Nanobody designs against a Burkholderiaceae excisionase family DNA-binding protein

An aspartate projects from a helix of the target, an excisionase family DNA-binding protein from Burkholderiaceae, placing a negative charge among nonpolar side chains. Around it lie a second aspartate, a lysine, a loop proline and an arginine on a strand. All structures and binding effects described here are computed predictions, and none has been measured.

Target sequence: MMTKEHVQRSTDEIISTSEAAKLLFVSHPHVLKLIEEGKLPLHHVTGQNRFLRRVDVLDYKAKKKVEAGAFFRTQTEDLNPPDL

Starting nanobody: QVQLQESGGGLVQAGGSLRLSCAASGGTGIIFAMAWFRQAPGKAREFAAGIRVLLGITDYEDSVKGRFTISRDNAKNTMYLQMNSLKPEDTAVYYCAARQGIVASRLSDLDSYDYWGKGTQVTVSS

Structure prediction before any mutation:
Amino acid sequence: MMTKEHVQRSTDEIISTSEAAKLLFVSHPHVLKLIEEGKLPLHHVTGQNRFLRRVDVLDYKAKKKVEAGAFFRTQTEDLNPPDL
Amino acid sequence: QVQLQESGGGLVQAGGSLRLSCAASGGTGIIFAMAWFRQAPGKAREFAAGIRVLLGITDYEDSVKGRFTISRDNAKNTMYLQMNSLKPEDTAVYYCAARQGIVASRLSDLDSYDYWGKGTQVTVSS
């Protein structure tokens, strides 16, 4: 993963649900499910096309990484992990 | 609930520097964004600087770019605002704000923040 894309991209960049699927490494239907569940906020809708802020998708990706790391990191010292 | 505590405000001469701190405590869940807003006497509260905590991406109001630097110490759950080359127009109460959700909002969107500190006064004399 190239750091310059992560650091130097505009925070206002708007992407399609197909682009979001590529960033998250999931299927397009999975992105639609995340939007329906309120886990990824829509920026706007034009016709049948849905658009997101790129940074919101990246925040979701980072959230999942943190949750996975925290769950596996300290089971013996965390009697109440976030996923319980 | 998340509690935010600002510190580091004070009186300084024009051209001087201050470093503000905002310590976050309490609450559960991920803080996705933190920001500094400021309110001068008789004016609306306005965005100064913000950071997307997990991504490290920052944004600045134009009048402070190049003079102010926002940063965060991940281990201490503390955000900083280094303010250099201060001007009298920087005089304001500076508020720390935090957001726990992923929302379709800019760092500058005042209404997108869930928690606010009490503010710290910065006064820049001529």

Residues are numbered sequentially along each chain, without an antibody numbering scheme.

In the starting model, the binder's CDR1 lays Ile30 against target Lys63, and Phe32 against target Asp59 and Lys63. In CDR2, Arg52 forms salt bridges with target Asp56 and Asp59, while Leu54 and Leu55 rest on the same helix. In CDR3, Ile102 and Ala104 meet target Pro41, and Arg106 pairs with target Asp12. Each design is built on and compared with the current lead, initially this nanobody.

Design 1. Should F32Q and A104S be adopted, the target is predicted to be held about equally tightly. In CDR1, Gln32 keeps the phenylalanine's contact with target Asp59 and adds a hydrogen bond to it, but leaves target Lys63. In CDR3, Ser104 gives up target Pro41 and only grazes Asp56. Binder Ile30 and Leu54 gain contacts along the helix, while binder Arg106 loses its salt bridge. Gains and losses may cancel, and neither change is kept.

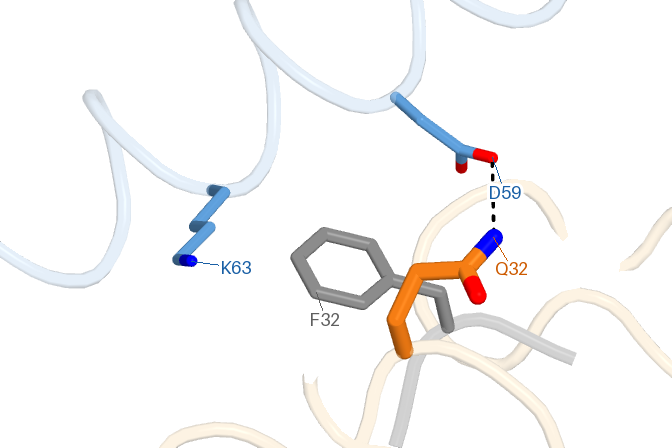
F32Q beside target Asp59 and Lys63, with the old side chain gray, the new one orange and target residues blue. Each close-up shows one of several predicted models, with close polar atoms joined by dashes; the text counts only contacts that most of the models share.

Design 2. In summary, Q100S is predicted to be a neutral change. Neither glutamine nor serine at this CDR3 position makes lasting contact with the target, so shortening the side chain probably costs the interface nothing. The current lead stands.

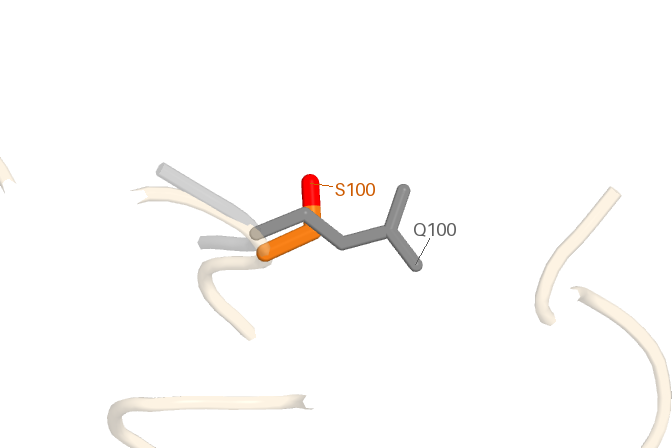
Q100S, with no target residue near enough to be drawn.

Design 3. The computed effect of R52K with I102G is strongly unfavorable for binding, and no reliable bound structure emerges. Binder Arg52 had touched target Val55 and paired with Asp56 and Asp59; lysine keeps the charge but lacks the broad guanidinium group. Binder Ile102 had covered target Pro41, Asp56, Asp59 and Tyr60, which glycine has no side chain to do. Either loss could be responsible, and both changes are dropped.

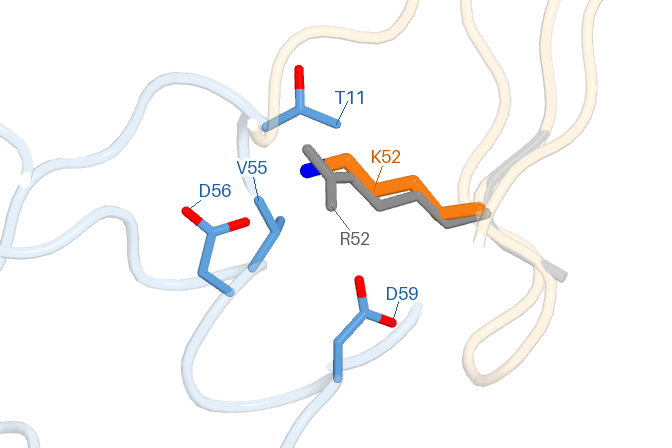
R52K, overlaid on the earlier pose, with target Thr11, Val55, Asp56 and Asp59.

Design 4. Where D111S is made, the binder's predicted affinity is essentially preserved. This CDR3 position has no persistent target contact as aspartate or serine, which suggests that its charge matters little to the interface. The change is not retained.

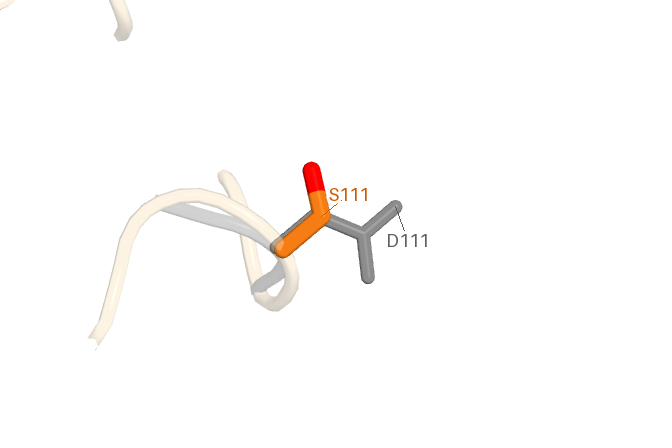
D111S, with no target residue within drawing range.

Design 5. Put simply, I102Y with S105F is expected to make the binder stick less tightly. In CDR3, Tyr102 still lies against target Pro41, Asp59 and Tyr60, and hydrogen-bonds to the backbone of Asp56. Phe105 makes a backbone hydrogen bond to target Arg53, which the serine only brushed, and binder Ile30 reaches target Val66. However, binder Arg52 loses its salt bridge to target Asp56. The bulkier rings may disturb that pairing at a cost the new bonds cannot repay. Neither is kept.

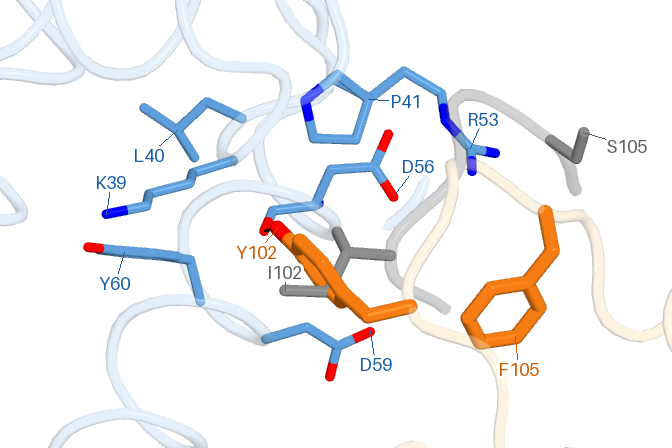
I102Y and S105F among target residues including Pro41, Arg53, Asp56, Asp59 and Tyr60.

Design 6. Should F32M and R106S be adopted, the target is predicted to be held more tightly. Binder Met32 lies against target Asp59 and Lys63, as the phenylalanine did. Ser106 in CDR3 has no stable contact, giving up the salt bridge to target Asp12 but also removing a positive charge from beside target Arg53. Binder Ile30 shifts from target Lys63 to Val66 and Glu67, and binder Leu54 gains Lys63. Relief of repulsion or the better fit of a flexible methionine could explain the gain; the two are not separated. This design becomes the current lead.

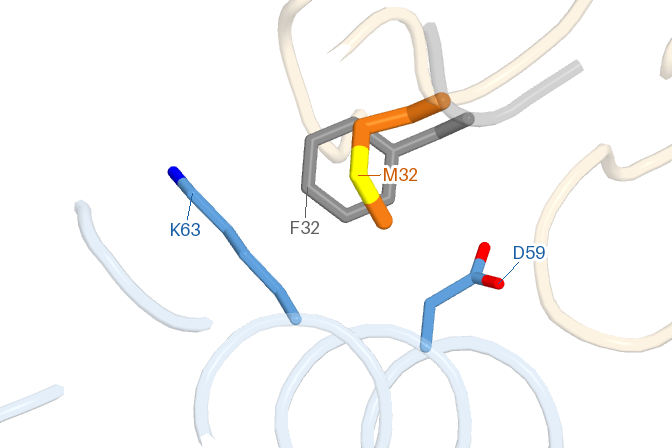
F32M beside target Asp59 and Lys63.

Design 7. In summary, I30L with L55P is a large predicted setback, leaving the binder's placement uncertain. Ile30 in CDR1 had rested on target Val66 and Glu67, and Leu55 in CDR2 on target Leu58 and Asp59. Proline shortens the side chain and constrains the backbone, so it seems the likelier culprit, but the changes are tested only together. Both are discarded.

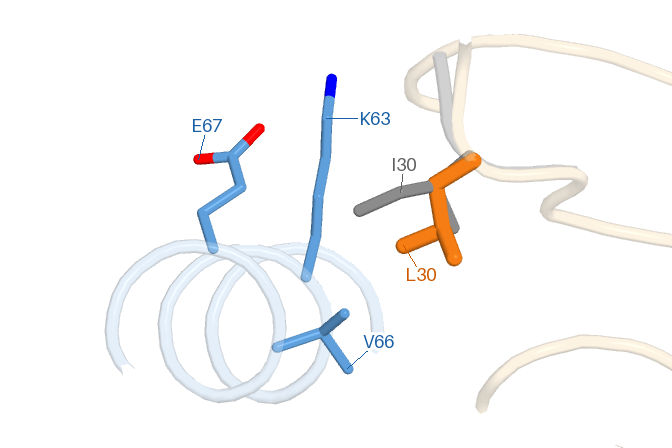
I30L, overlaid on the earlier pose, with target Lys63, Val66 and Glu67.

Design 8. The computed effect of L55K is strongly unfavorable for binding, with no dependable model of the complex. Lysine might seem a natural partner for target Asp59, but the binder's leucine also packs against target Leu58. The result suggests that this spot needs nonpolar packing more than another positive charge. Leu55 stays.

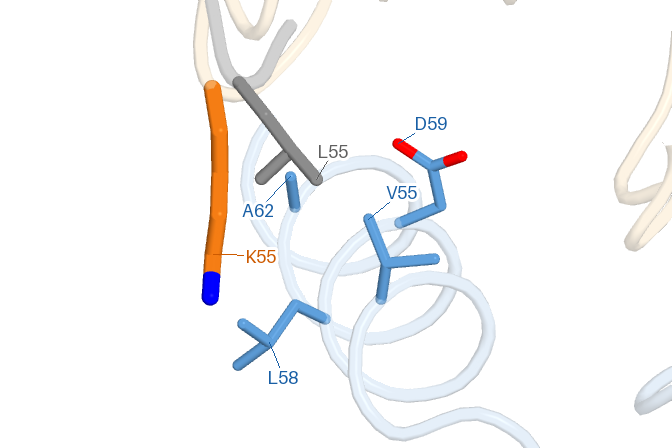
L55K, overlaid on the earlier pose, with target Val55, Leu58, Asp59 and Ala62.

Design 9. Where L55T is made, the binder's predicted affinity slips. Binder Thr55 still touches target Leu58 but no longer reaches Asp59, and binder Ile30 loses target Glu67. A shorter, partly polar side chain apparently fills only some of the space that leucine occupies. The current lead is unchanged.

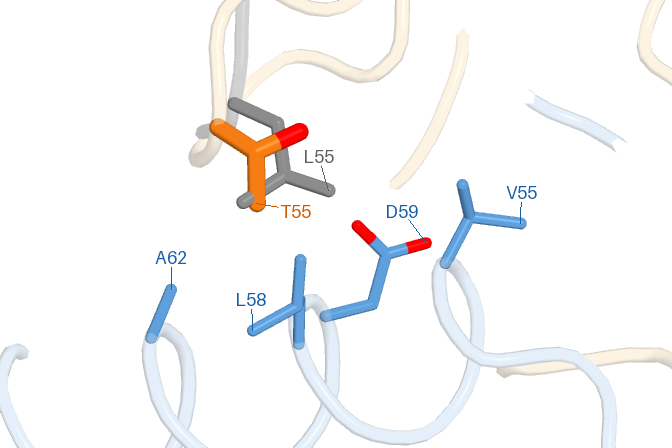
L55T near target Val55, Leu58, Asp59 and Ala62.

Design 10. Put simply, R52Y is expected to make the binder stick far less tightly, and no convincing bound arrangement is found. Tyrosine offers bulk and a hydroxyl group, but no positive charge to replace the binder arginine's salt bridges with target Asp56 and Asp59. Their loss is a plausible cause, and Arg52 is retained.

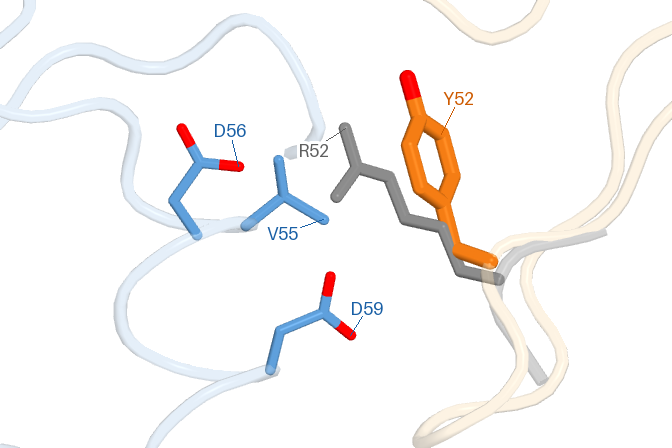
R52Y, overlaid on the earlier pose, with target Val55, Asp56 and Asp59.

Design 11. Should G101R be adopted, the target is predicted to be held more tightly. Neither the glycine nor the arginine makes a sustained target contact, so direct interactions do not explain the gain. Nearby, binder Ala104 trades its contact with target Pro41 for a backbone hydrogen bond to target Arg53. Replacing a flexible glycine may settle CDR3 into a shape that favors this bond. The design becomes the current lead.

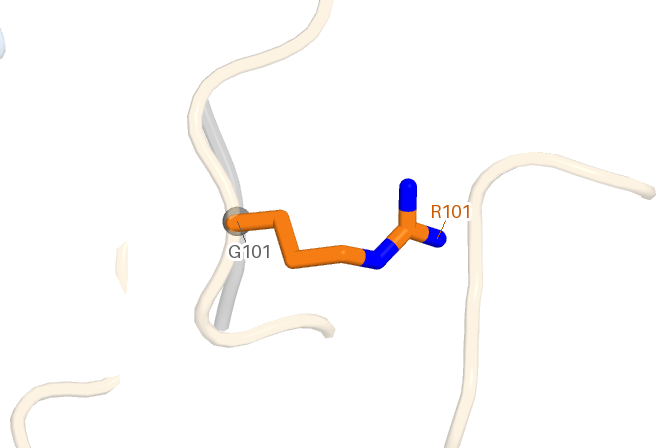
G101R, with no target residue close enough to appear.

Design 12. In summary, M32N is a predicted setback. Binder Met32 lies against target Asp59 and Lys63, whereas Asn32 scarcely reaches Asp59; binder Leu54 also loses its contact with target Val66. Since the longer glutamine is tolerated in design 1, albeit alongside another change, insufficient reach is a likelier explanation than polarity alone. Met32 stays.

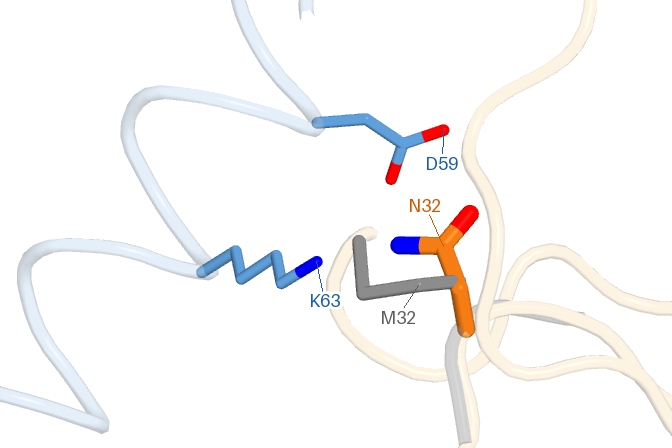
M32N beside target Asp59 and Lys63.

Design 13. The computed effect of I30P is roughly neutral for binding. In the current lead, binder Ile30 touches target Lys63, Val66 and Glu67, while proline keeps only Val66. Nonpolar contact with the valine may be all that this CDR1 position needs to supply. The change is not carried forward.

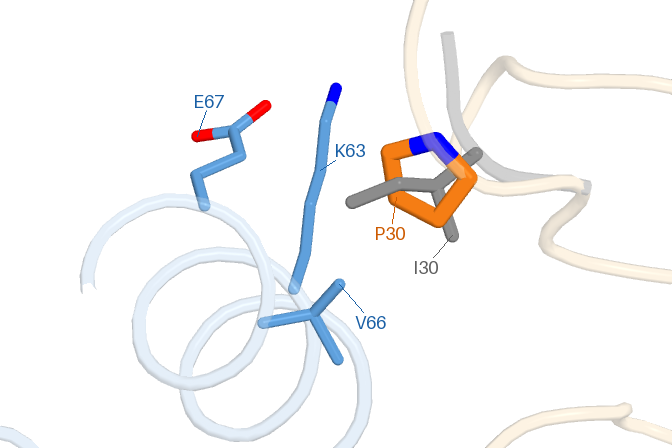
I30P near target Lys63, Val66 and Glu67.

Design 14. Where R52S is made, the binder's predicted affinity falls sharply, and the complex cannot be modelled with confidence. Binder Arg52 sits close to the like charge of target Arg53, and serine would relieve any repulsion there. It is also short and uncharged, so it would forfeit the salt bridges to target Asp56 and Asp59 and probably the contact with Val55. These appear to matter much more, and the arginine remains.

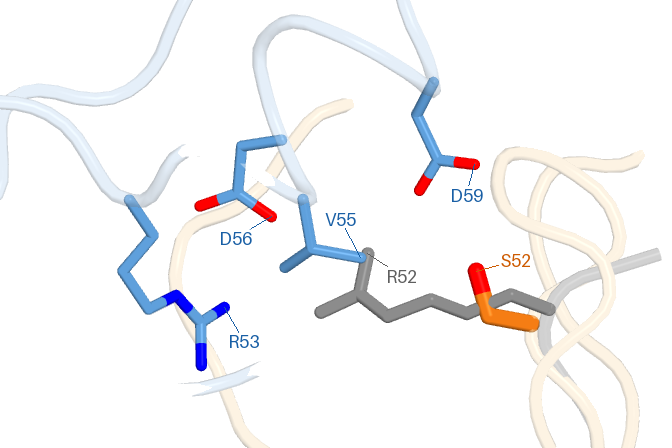
R52S, overlaid on the earlier pose, with target Arg53, Val55, Asp56 and Asp59.

Design 15. Put simply, L54V with I57F is expected to make the binder stick far less tightly. In CDR2, Leu54 spans target Ala62, Lys63 and Val66, but the shorter valine reaches only Ala62. Position 57 moves from target Thr11 to Val55 on becoming phenylalanine, and binder Ala104 regains target Pro41. Reduced coverage of the helix, a poorly accommodated ring, or both may account for the drop. Neither change is kept.

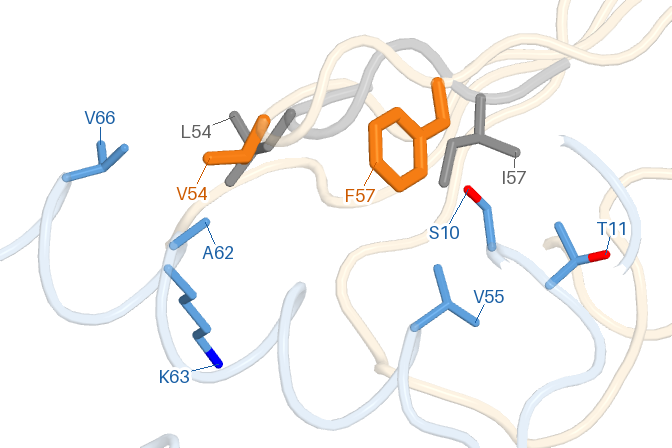
L54V and I57F with target Ser10, Thr11, Val55, Ala62, Lys63 and Val66.

Design 16. Should M32F and S106R be adopted, the target is predicted to be held more weakly. This reverses design 6 while keeping binder Arg101. Phe32 meets target Asp59 and Lys63 as methionine does. Arg106 restores the salt bridge to target Asp12 but again crowds the charge of target Arg53, which serine merely grazed. Binder Ala104 loses its backbone bond to that arginine, and binder Ile30 and Leu54 lose target Glu67 and Lys63, respectively. The salt bridge apparently does not compensate, so Met32 and Ser106 stay, their individual contributions still unresolved.

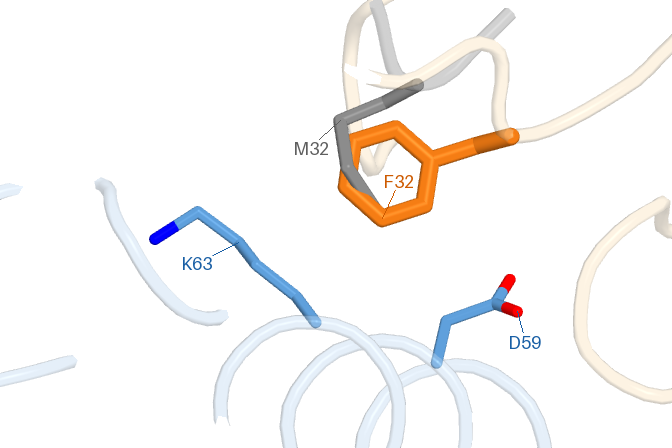
M32F beside target Asp59 and Lys63.

Design 17. In summary, R52H with A104S is a large predicted setback, with no trustworthy binding geometry. Histidine is shorter than arginine and mostly uncharged at neutral pH, making it a poor partner for target Asp56 and Asp59. Binder Ala104 bonds to target Arg53 through its backbone, which serine could in principle also do. Given the other results at binder position 52, R52H is the likelier cause, although it is not isolated. Both changes are dropped.

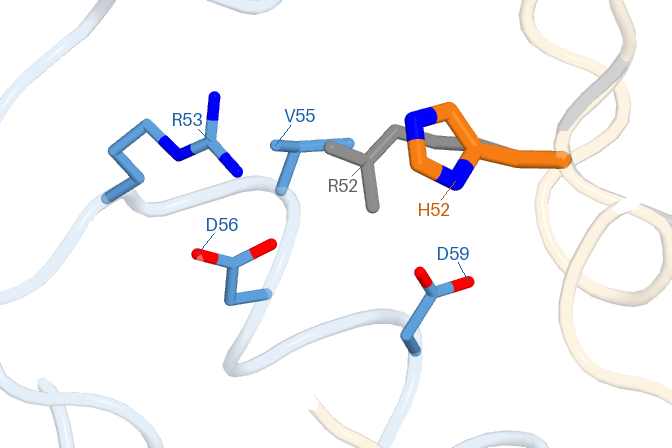
R52H, overlaid on the earlier pose, with target Arg53, Val55, Asp56 and Asp59.

The best design overall is design 11, which carries F32M, G101R and R106S. It is predicted to bind far better than the starting nanobody, and its interface is modelled with confidence.

Final nanobody: QVQLQESGGGLVQAGGSLRLSCAASGGTGIIMAMAWFRQAPGKAREFAAGIRVLLGITDYEDSVKGRFTISRDNAKNTMYLQMNSLKPEDTAVYYCAARQRIVASSLSDLDSYDYWGKGTQVTVSS

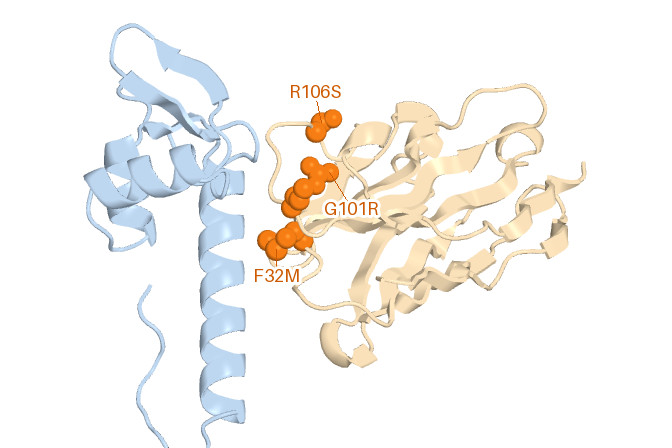
The final complex, with the target pale blue, the binder pale orange and side chains that differ from the start as orange spheres.

Against this target, the predictions favor an arginine at binder position 52, paired with target Asp56 and Asp59. Every design replacing it fares far worse, including those with tyrosine or serine as the only change. Around it they favor aliphatic packing: binder Leu55 on target Leu58 and Asp59, binder Leu54 across Ala62, Lys63 and Val66, and binder Ile102 between Pro41 and the helix. The evidence is direct for position 55, but comes from paired changes for 54 and 102.

In CDR1, the models prefer a side chain at position 32 long enough to reach target Asp59, with methionine also covering Lys63, and accept isoleucine or proline at position 30 against target Val66. In CDR3, the favored design has arginine at 101, serine at 106, and backbone hydrogen bonds from Val103, Ala104 and Ser105 to target Arg53. Binder positions 100 and 111 tolerate serine. The predictions argue against losing Arg52, placing lysine or threonine at 55, or shortening 32 to asparagine. Less certainly, they also disfavor added aromatic bulk at 57, 102 and 105, and a positive charge at 106 beside target Arg53.